Side-chain replacements in a minibinder against a Paracoccus Hpt domain

The binder covered a helical surface of an Hpt domain-containing protein from an unclassified Paracoccus. Much of that surface was hydrophobic, built from two phenylalanines, several leucines and an isoleucine. Alongside these lay polar side chains, among them glutamate, arginine and histidine, which offered partners for salt bridges and hydrogen bonds. Every structure and effect described here was computed, and none came from a measurement.

Target sequence, which may be one domain of the full protein: MLDWGRIHELREEVGEDEFSLILDLFLDEVEGVVMRLAGREPARLASDLHFLVGCARNLGFRSFDRICVRSERLACNDRADEIRLDELIACYASSKRALFQGLQADQLGEGRWRA

Starting binder sequence, 94 residues: MTERERSKIILAKLIPGIAELIEESKASPDTSFDNIPFIEILEKTLSLAKKGYAEGNYIEAARRAIGYLIILLIMYPKNSRMANGVKRIFEKLQ

This is the structural model for those sequences.
Amino acid sequence: MLDWGRIHELREEVGEDEFSLILDLFLDEVEGVVMRLAGREPARLASDLHFLVGCARNLGFRSFDRICVRSERLACNDRADEIRLDELIACYASSKRALFQGLQADQLGEGRWRA
Amino acid sequence: MTERERSKIILAKLIPGIAELIEESKASPDTSFDNIPFIEILEKTLSLAKKGYAEGNYIEAARRAIGYLIILLIMYPKNSRMANGVKRIFEKLQ
Repeated sequence: MLDWGRIHELREEVGEDEFSLILDLFLDEVEGVVMRLAGREPARLASDLHFLVGCARNLGFRSFDRICVRSERLACNDRADEIRLDELIACYASSKRALFQGLQADQLGEGRWRA
Repeated sequence: MTERERSKIILAKLIPGIAELIEESKASPDTSFDNIPFIEILEKTLSLAKKGYAEGNYIEAARRAIGYLIILLIMYPKNSRMANGVKRIFEKLQ
């Protein structure tokens, strides 16, 4: 579901002090696009899915990456009606939940780390 | 110099840099799917930066604006027009 190697790489790239803010901003942008997809606006569908592929890869959302790639391919080949938006939305929600559960567990495992 | 004073200076430099990059991106012949979200995020960033500057919320507004610019550097390939535009904004802070 998640690429924790990528998630830790991202944390190192932005710095520990900034990671929480950058992650929150990043997820807010992704969720805005996911909500637009749920509105089923055909003019934005392919570009929105293309953006989500890039987000998924940078966040290490491996399963979400695969669903977004498949969905973008369908949109670009005039098969948008075959896109399972319910499955895509559920995968994003599961990925976000797993991310924060993993970050919280990591925090508990290193309970003596503090600023 | 205080963090608040430093943030005000940063924000005052970011605002025209972001506005310029928006205009460059709108004038670009790039019709790819990548250009639309780039401009949209920049417009949101500019709007929030201007609001924070006007309200005197320099620290939070500067931090948030820098955060969005970092996200754009993460999202776009390192030698892309988009990434290079963001790098120029950061270079002007030097």

The binder met the target with its second and third helices. The second presented F33, D34, P37, E40, I41 and K44, and the third presented R63, Y68, I70, I71, I74 and M75. Each mutant carried one replacement in the binder, chosen by a script, and was compared with the template, meaning the best design up to that point. A replacement was carried forward only when it improved on the template.

I41H, in the second helix, was predicted to weaken binding greatly. The isoleucine had rested against target F51. Histidine still touched that ring and added packing and a hydrogen bond with target E29, while binder E40 gained a salt bridge to target R36 and came close to the like-charged target D48. The new bonds did not make up for the change, perhaps because a flat, polar ring fitted beside F51 less well than a compact aliphatic group.

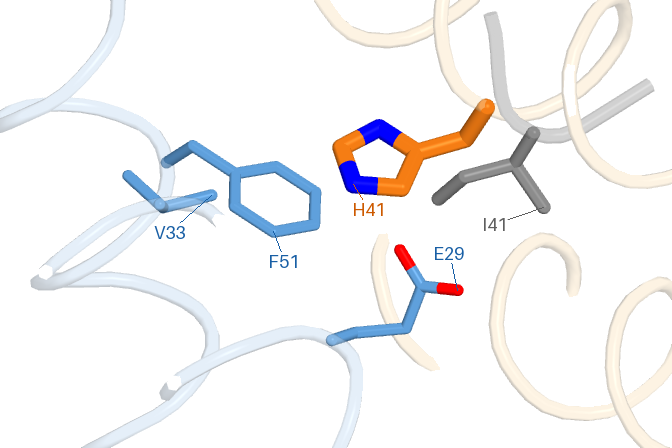
I41H, with the old side chain in gray, the new one in orange and target residues E29, V33 and F51 in blue. Throughout, dashed lines are the polar contacts of just the one model drawn; the text goes by what most predictions agree on, which may be fewer bonds.

Y68V, in the third helix, also brought a large drop in predicted binding. Tyrosine had lain across target L25 and E29. With valine the binder could not be placed on the target with confidence, so no new contacts could be assigned. A reasonable inference was that the short side chain could not reach the tyrosine's partners.

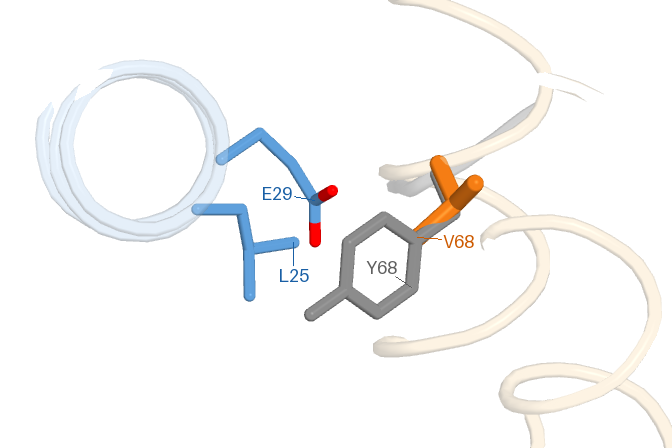
Y68V, with the mutant superimposed on the template's pose beside target L25 and E29.

I36Y was predicted to weaken binding. This second-helix isoleucine had only grazed target R44, and tyrosine found no lasting partner on the target. So small a change in contacts did not explain the loss.

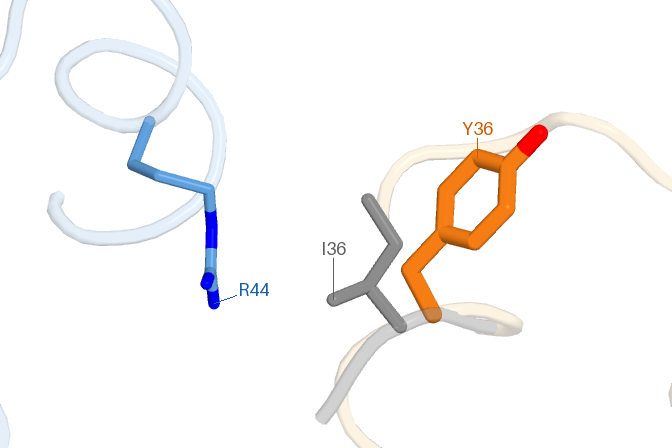
I36Y, shown with target R44.

Y68K left predicted binding about the same, and the template kept its tyrosine. Lysine gave up the packing against target L25 and E29 but formed a salt bridge with E29, and binder E40 picked up another with target R36. Charge pairing apparently compensated for the missing ring. Set beside valine, this suggested that position 68 needed to reach and engage E29 more than it needed to be aromatic.

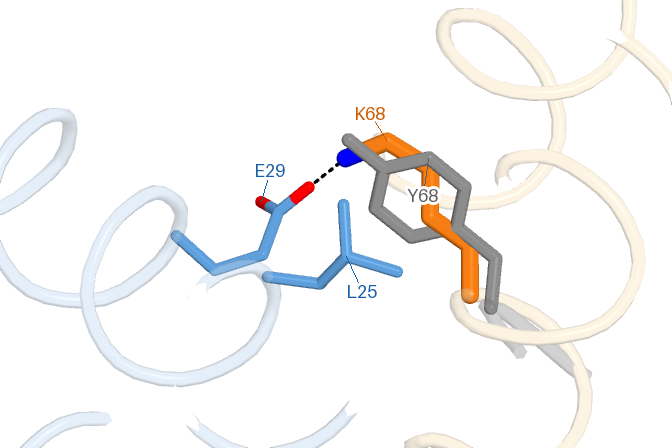
Y68K, shown with target L25 and E29.

With I74V, in the third helix, binding was predicted to weaken. Isoleucine had touched target L10, F26 and N58, whereas valine kept L10 and N58 but no longer reached F26. The two side chains are both hydrophobic and branched, and they differ by a single carbon. The likely cost was therefore a small gap left against the target's phenylalanine.

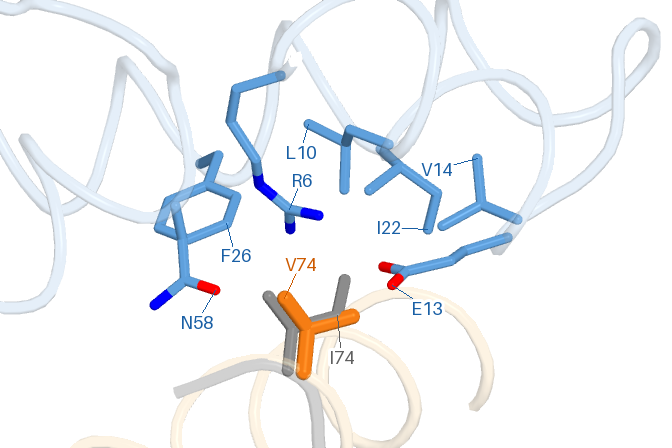
I74V among target residues including L10, F26 and N58.

E40M, in the second helix, weakened the modelled binding. Glutamate had formed a salt bridge with target R44. Methionine was long enough to lie against the same arginine but had no charge with which to pair, and simple contact seemed to be an incomplete substitute.

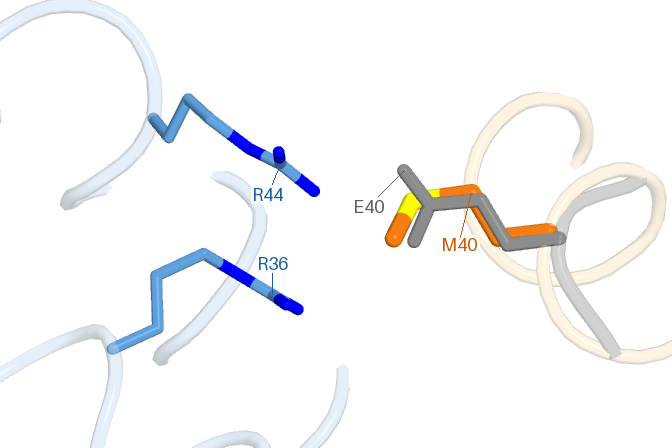
E40M, shown with target R36 and R44.

E40G was predicted to weaken binding sharply. The salt bridge to target R44 disappeared, and glycine made no consistent contact in its place. The loss may have exceeded that of methionine because nothing remained to touch the arginine. Glycine also makes a backbone more flexible, which could have destabilized the helix.

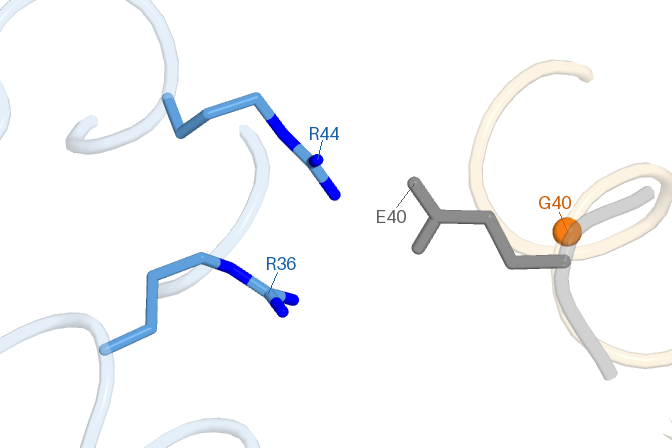
E40G, shown with target R36 and R44.

P37N was predicted to strengthen binding, and this mutant became the template. Proline, in the second helix, had packed against target F51. Asparagine preserved that contact and added hydrogen bonds to the target backbone at S47 and F51, which proline's side chain cannot make. Its neighbours adjusted too: binder D34 now packed against target H50, binder I41 reached target E29, and binder E40 sat near target D48, a potentially repulsive pairing. The gain plausibly came from a small amide that bonded to the backbone while allowing the surrounding residues to settle against the target.

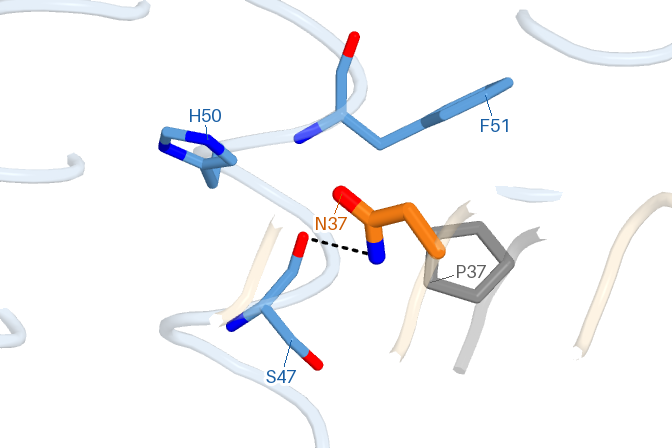
P37N, shown with target S47, H50 and F51.

On the new template, Y68A was predicted to weaken binding greatly. Here the tyrosine had hydrogen-bonded to target E29 as well as packing against it and target L25. The alanine mutant gave no reliable bound arrangement. As with valine, the side chain was probably too short to engage E29.

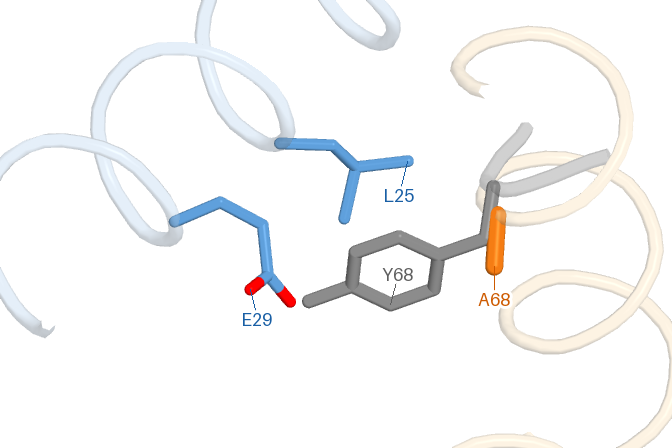
Y68A, shown with target L25 and E29.

D34W, in the second helix, made predicted binding much weaker. Aspartate had both packed against target H50 and formed a hydrogen bond with it, and tryptophan retained only the packing. A carboxylate is a good acceptor for the ring NH of a histidine, and a larger surface apparently could not replace that specific interaction.

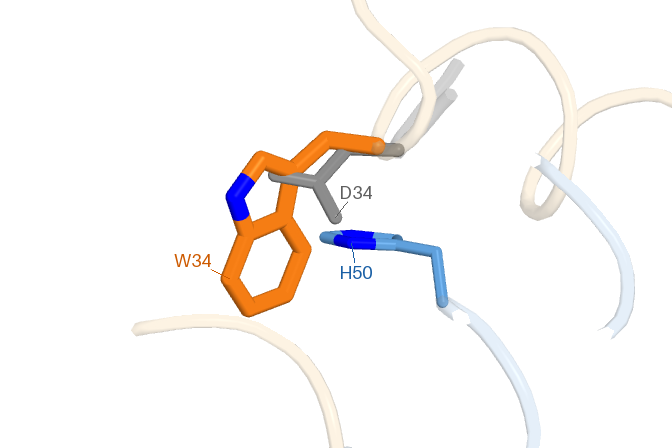
D34W, shown with target H50.

R63L, in the third helix, was expected from the calculations to weaken binding. Arginine had formed a salt bridge with target E18 in the starting design, but in this template its contact was packing against target L21. Leucine only brushed L21. The long carbon stem of arginine can serve as a hydrophobic surface, and its reach seemed to count for more here than the greater hydrophobicity of leucine.

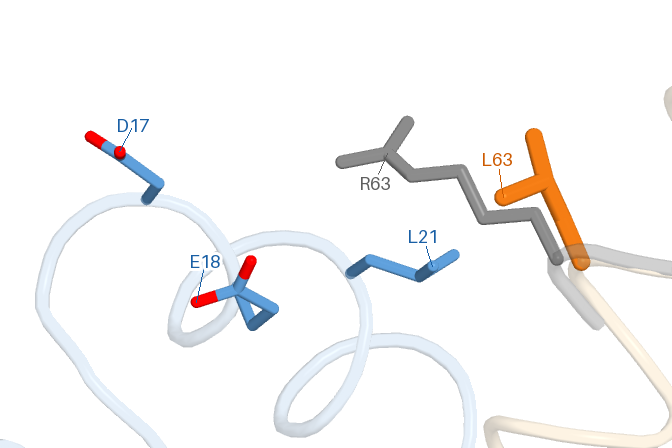
R63L, shown with target D17, E18 and L21.

N37H was predicted to weaken binding. Histidine kept the hydrogen bond to the backbone of target S47 and packed against both S47 and target F51, but it lost the bond to the F51 backbone. The neighbouring changes that had accompanied asparagine also vanished, including the packing of binder D34 against target H50 and of binder I41 against target E29. The bulkier ring may have prevented the helix from seating as it had with the amide.

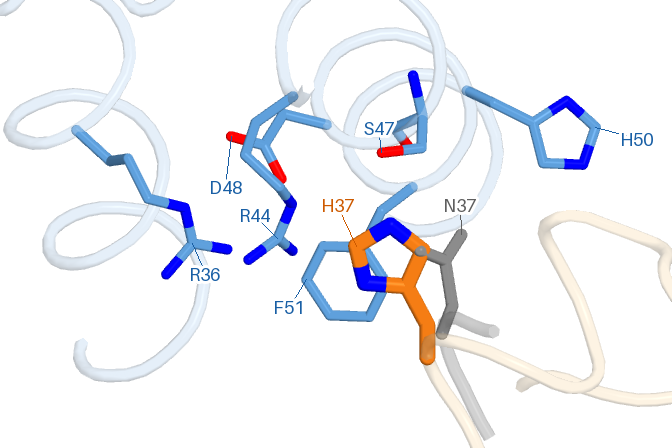
N37H among target residues including S47, H50 and F51.

For Y68I, the prediction was a severe weakening of binding. In place of the tyrosine's packing against target L25 and E29 and its hydrogen bond to E29, there was no trustworthy model of the complex. Isoleucine thus behaved like valine and alanine. Hydrophobicity alone appeared insufficient at a position where both tolerated residues, tyrosine and lysine, were long and had polar tips.

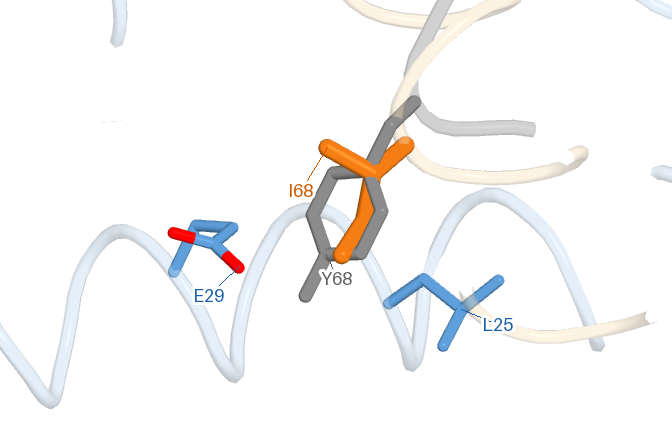
Y68I, shown with target L25 and E29.

M75L, in the third helix, made essentially no difference to predicted binding and was not carried forward. Methionine had nestled among target F26, F51, G54 and C55. Leucine kept all of these except F51, and binder I41 lost its contact with target E29. A hydrophobic side chain of similar volume seemed to fill the site adequately, even with some contacts missing.

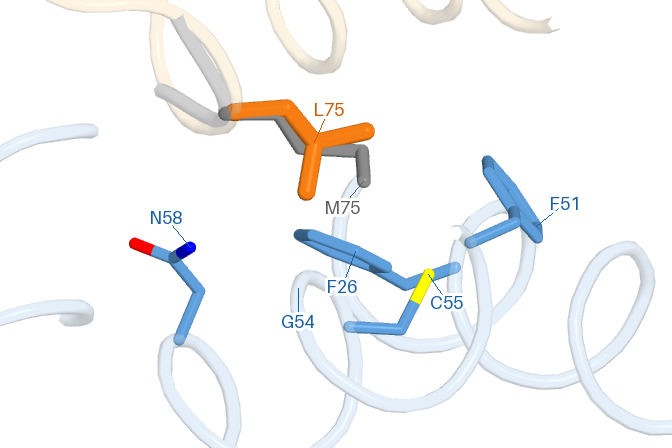
M75L among target residues including F26, F51, G54 and C55.

D34L was predicted to weaken binding by a wide margin. Leucine could not reproduce the aspartate's hydrogen bond to target H50 and hardly met that residue at all, while binder I41 again lost touch with target E29. Tryptophan and leucine differ greatly in shape, yet both removed the hydrogen bond, which pointed to that bond as the important feature of position 34.

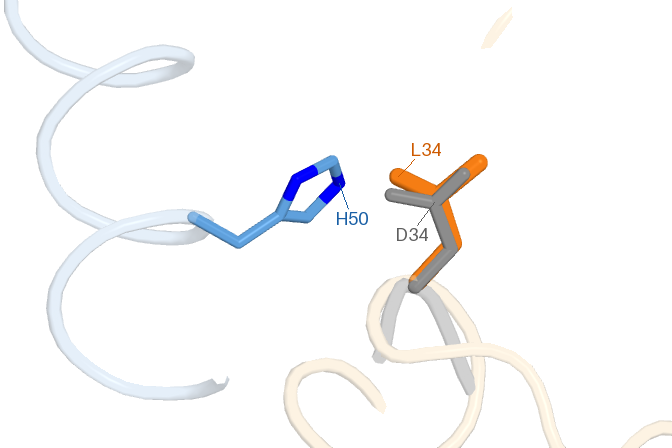
D34L, shown with target H50.

I41Y weakened the computed binding greatly. Tyrosine touched target E29 and F51, just as isoleucine had in this template, and binder N37 gained packing against target S47. The contacts themselves offered no explanation. Together with the histidine mutant, the result suggested that a rigid ring fitted poorly in the space occupied by isoleucine.

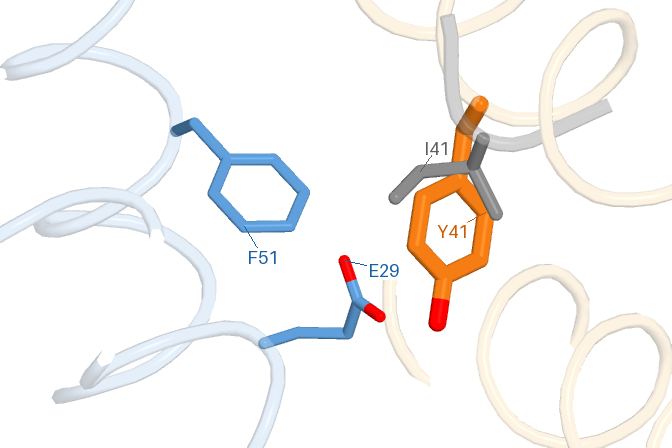
I41Y, shown with target E29 and F51.

With M75K, binding was predicted to become far weaker. Of the methionine's partners, target F26, F51, G54 and C55, lysine retained only F51. Both side chains are long and flexible, but lysine ends in a charge that is costly to remove from water. This largely nonpolar site, which had accepted leucine, probably offered nothing to repay that cost, unlike position 68, where lysine had found a glutamate.

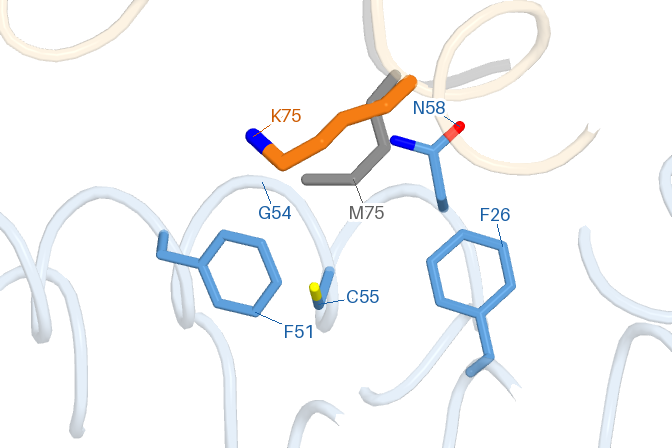
M75K among target residues including F26, F51, G54 and C55.

F33W, in the second helix, was predicted to weaken binding. Phenylalanine had covered target A46, S47 and H50, and tryptophan kept those partners while extending to target C76. No lost contact accounted for the outcome, although the larger ring system may have fitted less comfortably.

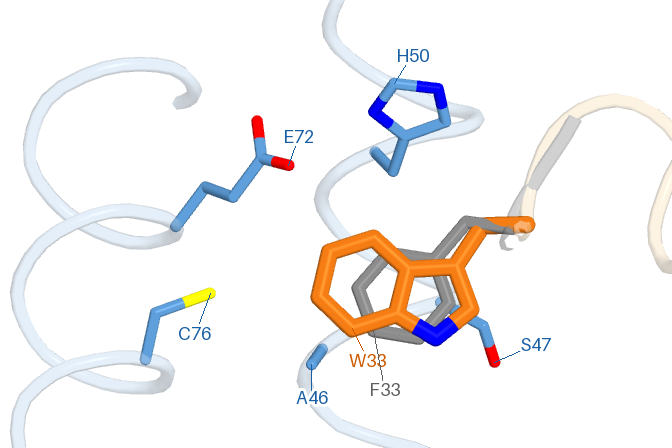
F33W among target residues including A46, S47, H50 and C76.

I71F, in the third helix, was predicted to strengthen binding and was taken into the template. Isoleucine had packed against target L25 and F26. Phenylalanine held both and also reached target E29 and F51, so that one binder side chain spanned both of the target's phenylalanines at this site. The likely explanation was that this position had spare room, which the ring filled without displacing existing contacts.

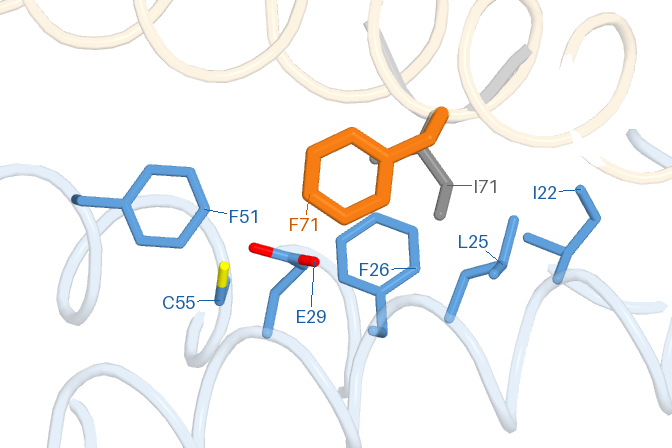
I71F among target residues including L25, F26, E29 and F51.

The best design overall was P37N/I71F, which was predicted to bind far more strongly than the starting design and had a confidently modelled interface. In that complex, binder N37 retained its hydrogen bond to the backbone of target S47 and its packing against target F51, although the bond to the F51 backbone was no longer seen.

Final binder sequence: MTERERSKIILAKLIPGIAELIEESKASPDTSFDNINFIEILEKTLSLAKKGYAEGNYIEAARRAIGYLIFLLIMYPKNSRMANGVKRIFEKLQ

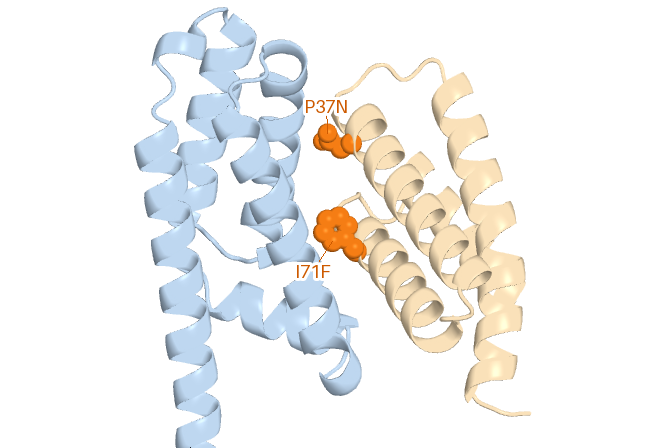
The whole final complex, with the target in pale blue, the binder in pale orange and the side chains of P37N/I71F as orange spheres.

Taken together, the predictions favored a binder that covered the target's hydrophobic patch around L25, F26 and F51 with nonpolar side chains, each sized for its position. Binder position 71 did better with phenylalanine than with isoleucine, whereas position 41 did far better with isoleucine than with either ring tried. Position 74 benefited from the full reach of isoleucine, and position 75 accepted methionine or leucine. On the neighbouring surface at target A46, S47 and H50, phenylalanine was the preferred size for binder position 33.

Around that patch, the predictions favored specific polar partners on the binder: aspartate at 34 for target H50, asparagine at 37 for the target backbone at S47, glutamate at 40 for target R44, and tyrosine or lysine at 68 for target E29. A long arginine at binder position 63 maintained contact with target L21. The binder changes to avoid, according to the predictions, were short nonpolar residues at 68, lysine at 75, histidine or tyrosine at 41, loss of the carboxylate at 34 or 40, and the larger rings tried at 33, 36 and 37.